Researcher: The target is bacterial aspartate 1-decarboxylase: MEKYVRAKLHGITVTGAVLNYHGSITLDPLHCREIGIRPMEFVDIWNRNSGARISTYVLYGEPGSKCCILNGAAARTCQPGDVVIIAASSYGRVEDVMRDKPRVLIFDADNAIIDRVTYDVFVNGDGDLDMQVLDTETEESRPVPMPGSVSRLQPVPA

The starting design is an 84-residue minibinder: SEEDEKEARELLEQLFSAKDNGEFQKASEVTEKILALAREQKKKGNDELIDEIALSLALYMAKADPDVAVIAEIVLLHVRAIRK

The predicted pose of the binder on its target:
């Protein structure tokens, strides 16, 4: 049994920090319910601004508030305005990941959902484990650079 | 425009330098600038520059250490969301 990412809130902005409370994270239940994050589930939190990585459990806030509030010890590592990645995990086999296809919500600075993607984990034609990112609504695959591709925005190696 | 392309190149260089050196706060600030530029290009209809930004991020992810690559993934997912 391996730990794997089941659902992510990607790029959500912290809206509050409450030090005098039990360690937790309060989230908008409309966001959580869309991708199956339940109350009292533990999530891992990566703070893009500080680089901090913490774990705590989920409380539901006011539906539609778009809240992301760090409480207690978790609040020490985050400030309002910080941007975080919140990942809910499950334990299973690779077949469970391939079947469940983890879902991700992507947010703007106002915590509105601007994209929905699904991670598709599969065994490729060579028999190797592989992955792609799909648009959740259309199921279209996102582009992957071809081997040897060069961007005109990158420095050419000397 | 050449000015927009130069700005994109400079911001991406700053992002990759900051991430390679563990400068998370600087990387976060540069990320916001990259996203602002991408939004500006979307308003102008310059989808080609947005696509080049996304390509640069994807190429960096393929070569970077996993911990550094995750930051590029964050930016890439947002740039692609803006592109839509």
């Amino acid at each position: 049994m391996e730990k794997y990412v089941r659902a992510k809130l990607h790029g959500i902005t912290v809206t509050g920090a409450v030090l005098n409370y039990h360690g937790s994270i309060t989230l908008d239940p409309l966001h959580c319910r869309e991708i199956g994050i339940r109350p009292m589930e533990f999530v891992d939190i990566w703070n893009r601004n500080s680089g901090a990585r913490i774990s705590t459990y989920v409380l539901y806030g006011e539906p539609g508030s778009k809240c992301c509030i760090l409480n207690g010890a978790a609040a020490r590592t985050c400030q309002p305005g910080d941007v975080v990645i919140i990942a809910a995990s499950s334990y299973g086999r690779v077949e469970d990941v391939m079947r469940d296809k983890p879902r991700v919500l992507i947010f703007d600075a106002d915590n509105a959902i601007i994209d929905r993607v699904t991670y598709d984990v599969f065994v490729n034609g060579d028999g190797d484990l592989d992955m792609q990112v799909l648009d959740t609504e259309t199921e279209e695959s996102r582009p992957v650079p071809m081997p040897g591709s060069v961007s005109r925005l990158q420095p050419v190696p000397a | 425009s050449e000015e927009d392309e130069k700005e994109a190149r400079e911001l991406l260089e700053q992002l990759f330098s900051a991430k390679d050196n563990g400068e998370f706060q600087k990387a976060s600030e540069v990320t916001e600038k990259i996203l602002a530029l991408a939004r500006e290009q979307k308003k102008k209809g310059n989808d080609e520059l947005i696509d080049e930004i996304a390509l640069s991020l994807a190429l960096y992810m393929a070569k970077a250490d996993p911990d550094v690559a995750v930051i590029a993934e964050i930016v890439l997912l947002h740039v692609r969301a803006i592109r839509k």

Where do they meet?

Modeller: The binder's fourth helix lies on target strands bearing His10, Trp46, Ile85 and Ile106. Its second helix meets the loop at Arg48 and Asn49, while its first and third touch the target's tail around Leu153. All structures and binding changes here are computed, not measured.

Researcher: What is the expected effect of the binder swaps Phe16→Trp and Ser28→Tyr together?

Modeller: They are expected to diminish binding greatly. Phe16, in the first helix, only grazes target Gln154, while Ser28, in the second, hydrogen-bonds to target Arg48 and Asn49. The candidate has no reliable pose. Added bulk may be responsible, but I can't separate the swaps.

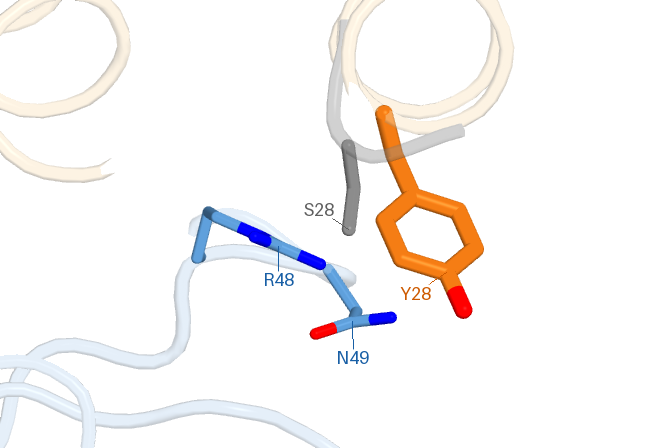
Ser28→Tyr beside target Arg48 and Asn49, with the old side chain gray, the new one orange and target residues blue. These views use one predicted model apiece and draw its polar contacts as dashes; some don't hold up in repeat predictions, and the text doesn't count them.

Researcher: What would Tyr60→Leu do to binding strength?

Modeller: Probably weaken it sharply, with no convincing complex predicted. Tyr60, in the third helix, has no consistent target contact, so the contacts don't explain this. Its ring may support the binder's own fold.

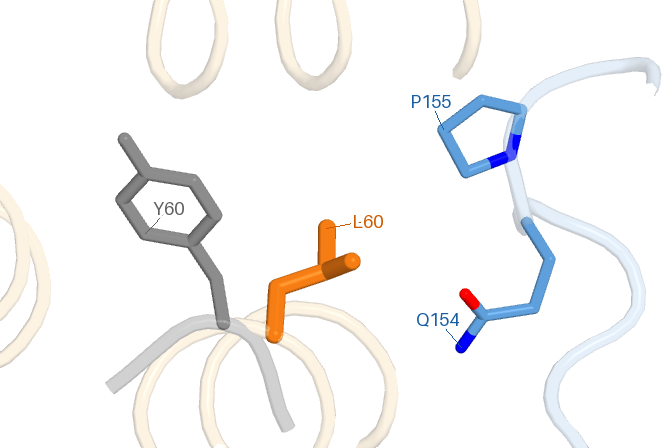
Tyr60→Leu with target Gln154 and Pro155.

Researcher: Is binding lost with Ser28→Gln alone?

Modeller: Yes, predicted binding declines steeply, and the pose becomes uncertain. Glutamine can hydrogen-bond too, but serine sits right against target Asn49, so I infer that a longer side chain doesn't fit.

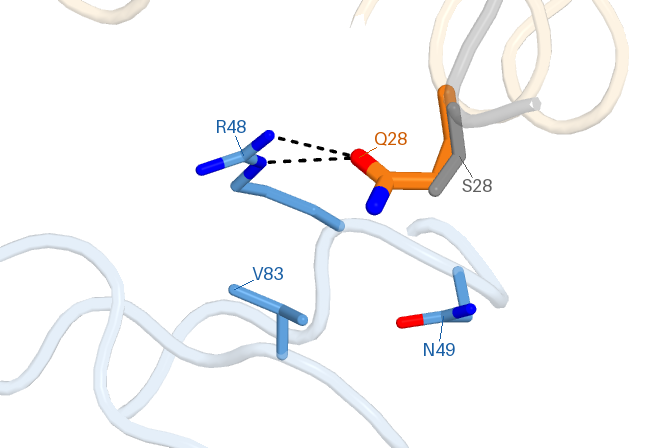
Ser28→Gln with target Arg48, Asn49 and Val83.

Researcher: I need something at least as good as the incumbent, our best design so far. Does Ile53→Leu clear that bar?

Modeller: It roughly matches it in the prediction. Either side chain packs against target Leu153 from the third helix, so the branching seems unimportant. Elsewhere, binder Ile74 picks up target Arg48, while binder Leu59 and Arg80 lose Ser151 and Pro143 respectively. Without a gain, the starting design stays.

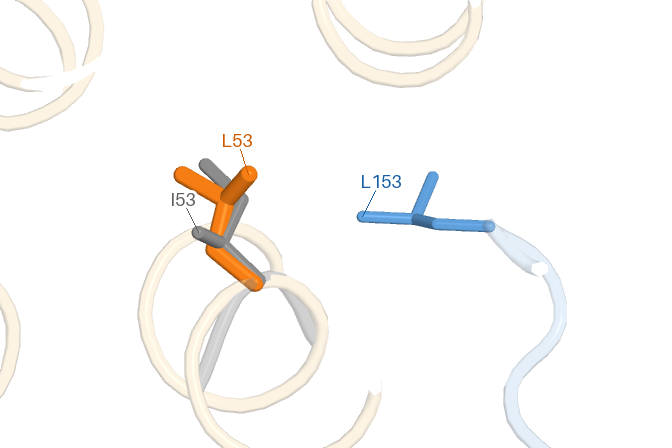
Ile53→Leu with target Leu153.

Researcher: What effect is expected from Arg80→Glu?

Modeller: Much weaker predicted binding. Arg80, late in the fourth helix, rests against target Arg142 and Pro143. An acid might seem a natural partner for Arg142, yet the candidate has no dependable pose. Lost packing from the shorter side chain is one possible reason.

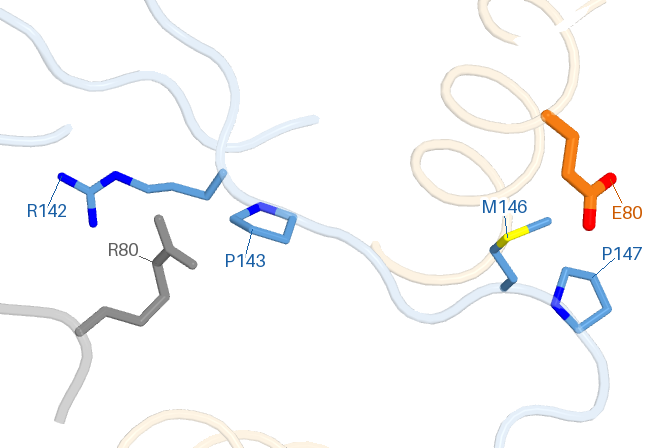
Arg80→Glu, overlaid on the earlier design's pose, with target Arg142, Pro143, Met146 and Pro147.

Researcher: What would Lys84→Arg do, if anything?

Modeller: Probably weaken binding a great deal. The binder's terminal lysine forms salt bridges with target Asp115 and Asp135, close to the positive Arg142. Arginine keeps the charge, but no clear binding mode emerges. Perhaps its broader tip fits poorly among those charges.

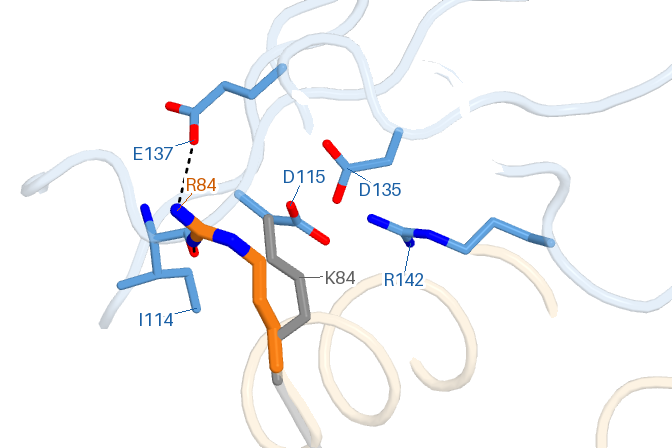
Lys84→Arg with target Ile114, Asp115, Asp135, Glu137 and Arg142.

Researcher: Does Ser28→Glu cost binding?

Modeller: Yes, heavily in the model, with no trustworthy pose. Glutamate could in principle pair with target Arg48, where serine hydrogen-bonds. Since neutral glutamine fares badly too, length seems a likelier problem than charge.

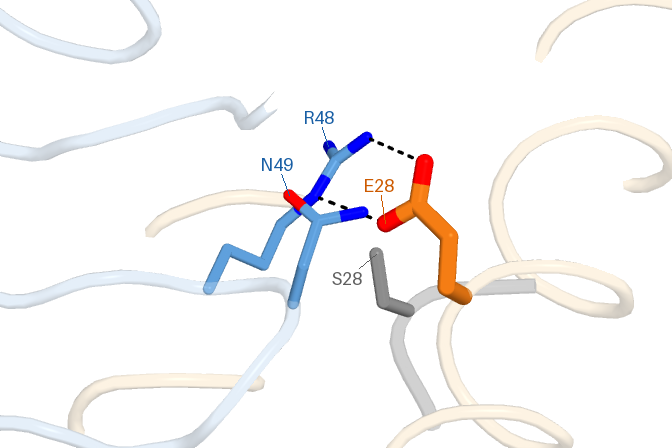
Ser28→Glu with target Arg48 and Asn49.

Researcher: Does Leu12→Tyr measure up to the incumbent?

Modeller: No, it is predicted to fall far short. Leu12 makes a hydrophobic contact from the first helix to target Leu153, and the candidate can't be placed reliably. A larger ring with a polar tip may disturb that contact or the binder's helix packing.

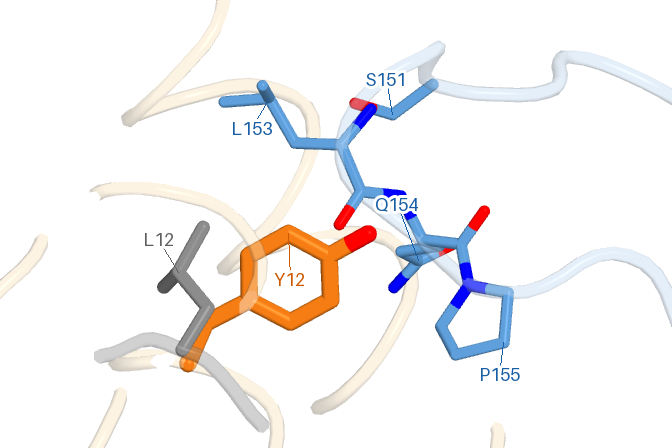
Leu12→Tyr, overlaid on the earlier design's pose, with target Ser151, Leu153, Gln154 and Pro155.

Researcher: What should I expect from Arg9→Trp with His78→Trp?

Modeller: A large drop in predicted binding. Arg9, in the first helix, touches target Leu153. His78, in the fourth, lies against target His10 and Ile106 and hydrogen-bonds to the Phe107 backbone. With the tryptophans there is no settled pose, and either could be responsible.

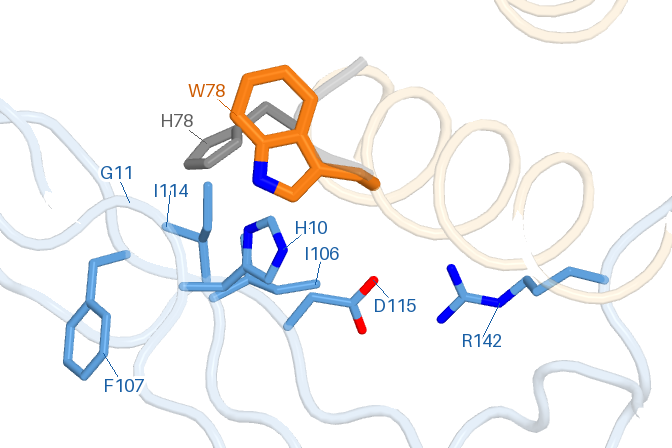
His78→Trp, overlaid on the earlier design's pose, with target His10, Gly11, Ile106, Phe107, Ile114, Asp115 and Arg142.

Researcher: How would Leu49→Pro plus Arg80→Tyr affect binding?

Modeller: Probably weaken it severely, leaving no credible pose. Binder Leu49, in the third helix, contacts target Leu153, and Arg80 contacts target Arg142 and Pro143. Proline lacks the backbone NH that helices use for hydrogen bonding, which makes it a suspect, but this candidate alone can't assign blame.

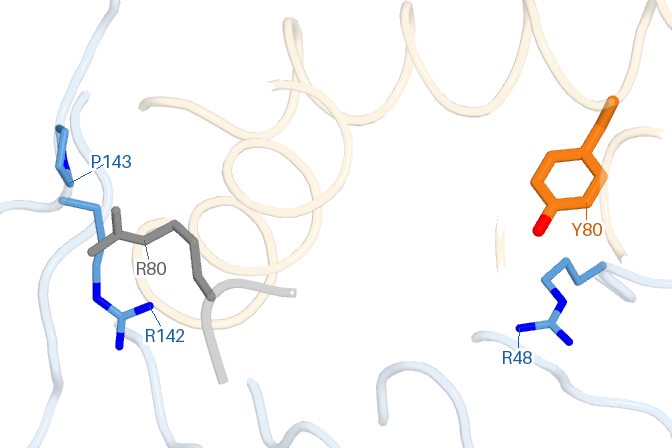
Arg80→Tyr, overlaid on the earlier design's pose, with target Arg48, Arg142 and Pro143.

Researcher: Is binding lost with Arg80→Tyr by itself?

Modeller: No, it's predicted to be about the same. Tyrosine keeps the packing against target Arg142 and Pro143 and adds a hydrogen bond to the Pro143 backbone. Position 80 therefore seems to need packing more than positive charge, and proline probably caused the previous drop. The starting design remains the incumbent.

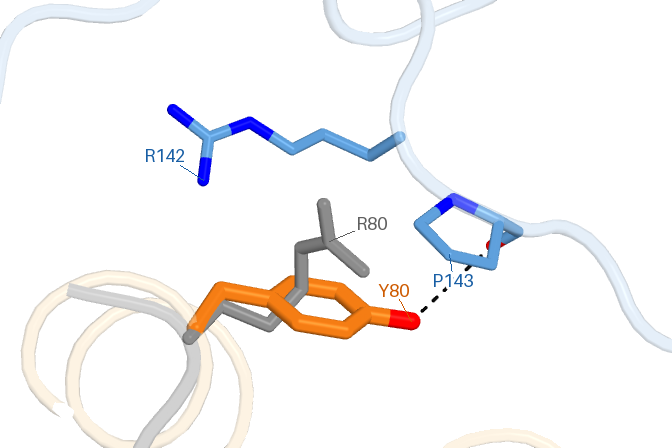
Arg80→Tyr with target Arg142 and Pro143.

Researcher: Does Lys19→Phe with Thr31→Ser clear the bar?

Modeller: Yes, it is predicted to surpass the incumbent, and both swaps carry forward. Position 19, in the first helix, has no stable target contact before or after. In the second helix, Thr31 leans on target Arg48, whereas serine only brushes it.

Along the fourth helix, Asp67 gains a hydrogen bond to target Trp46, Val70 reaches Ile85 and Ile71 reaches Arg48. Some packing goes, including binder His78 against target Ile106. The helix may be settling differently, but neither swap can be credited alone.

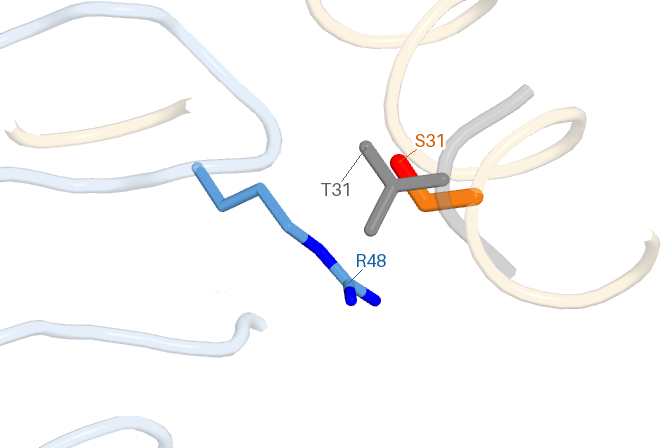
Thr31→Ser with target Arg48.

Researcher: What is the expected effect of Phe24→Leu on this new incumbent?

Modeller: It is expected to diminish binding greatly. Phe24, in the second helix, covers target Ser50 and Gly51, and with leucine the pose is unresolved. Glycine leaves backbone exposed, which a flat ring may cover better than a smaller, branched side chain.

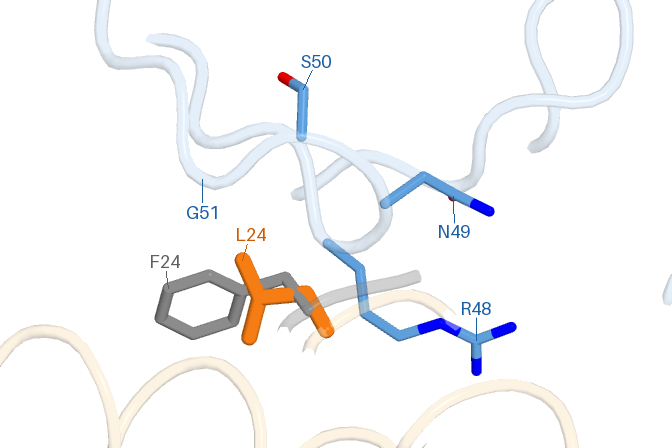
Phe24→Leu with target Arg48, Asn49, Ser50 and Gly51.

Researcher: What would Ile74→Asp do to binding strength?

Modeller: Probably strengthen it greatly, so this candidate becomes the incumbent. Ile74, in the middle of the fourth helix, nestles against target His10, Arg48, Val83 and Ile85. Aspartate still touches His10 and Ile85, but also hydrogen-bonds to His10 and the Gly11 backbone and forms a salt bridge with Arg48. Burying a charge is usually costly, and these polar partners plausibly repay that cost.

The pose also shifts. Binder Met61 meets target Pro147, Gln25 adds a hydrogen bond to Asn49, and His78 regains Ile106, while binder Glu5 lets go of Arg152 and Leu153.

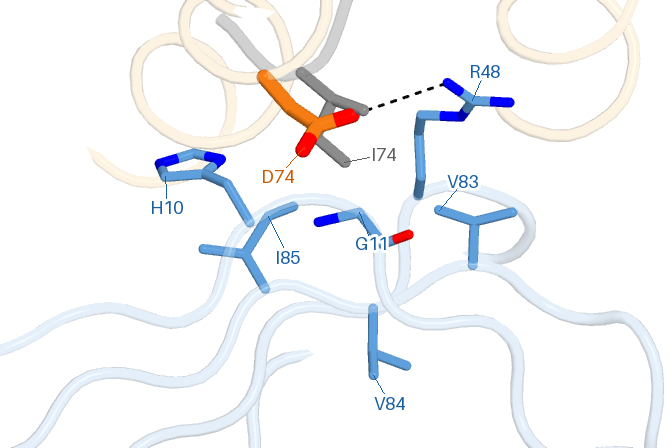
Ile74→Asp with target His10, Gly11, Arg48, Val83, Val84 and Ile85.

Researcher: Is binding lost with Glu73→Ile and Asp74→Trp?

Modeller: Yes, predicted binding falls sharply, with no well-defined complex. Glu73, also in the fourth helix, forms a salt bridge with target Lys8, touches His10 and hydrogen-bonds to Tyr119. Asp74 holds the polar network just described. Replacing both acids with hydrophobic residues presumably leaves their partners unsatisfied, though each swap's share is unknown.

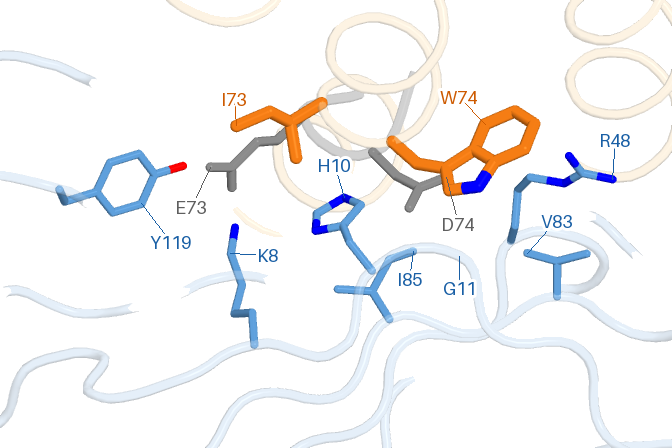
Glu73→Ile and Asp74→Trp with target Lys8, His10, Gly11, Arg48, Val83, Ile85 and Tyr119.

Researcher: Which design is best overall?

Modeller: The one carrying Lys19→Phe, Thr31→Ser and Ile74→Asp. It is predicted to bind far better than the start, with a confidently modelled interface.

Its sequence is: SEEDEKEARELLEQLFSAFDNGEFQKASEVSEKILALAREQKKKGNDELIDEIALSLALYMAKADPDVAVIAEDVLLHVRAIRK

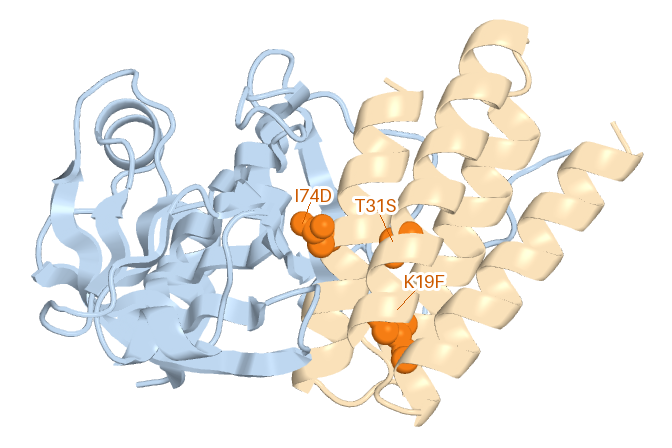
The final complex, with the target pale blue, the binder pale orange and side chains that differ from the start as orange spheres.

Researcher: What does this target want from a binder?

Modeller: The predictions favor a fourth helix that presents acids to the target's strands and neighbouring loop. The best evidence is for Asp74, facing target His10, Gly11 and Arg48. Glu73 pairs with target Lys8 and Asp67 with Arg53, though neither is tested alone. Hydrophobic Val70, Ile71 and Leu77 pack around them, and His78 bonds to the target's Phe107 backbone.

On the second helix, they favor aromatic Phe24 over target Ser50 and Gly51, and small, polar Ser28 against Arg48 and Asn49, with Glu32 also pairing with Arg48. Near the binder's end, they favor lysine at 84 beside target Asp115, and a large side chain at 80, where arginine and tyrosine do about equally well in the starting design.

They argue against longer side chains at 28, leucine at 24 or 60, tyrosine at 12, glutamate at 80, arginine at 84, making 73 and 74 both hydrophobic, and probably proline at 49.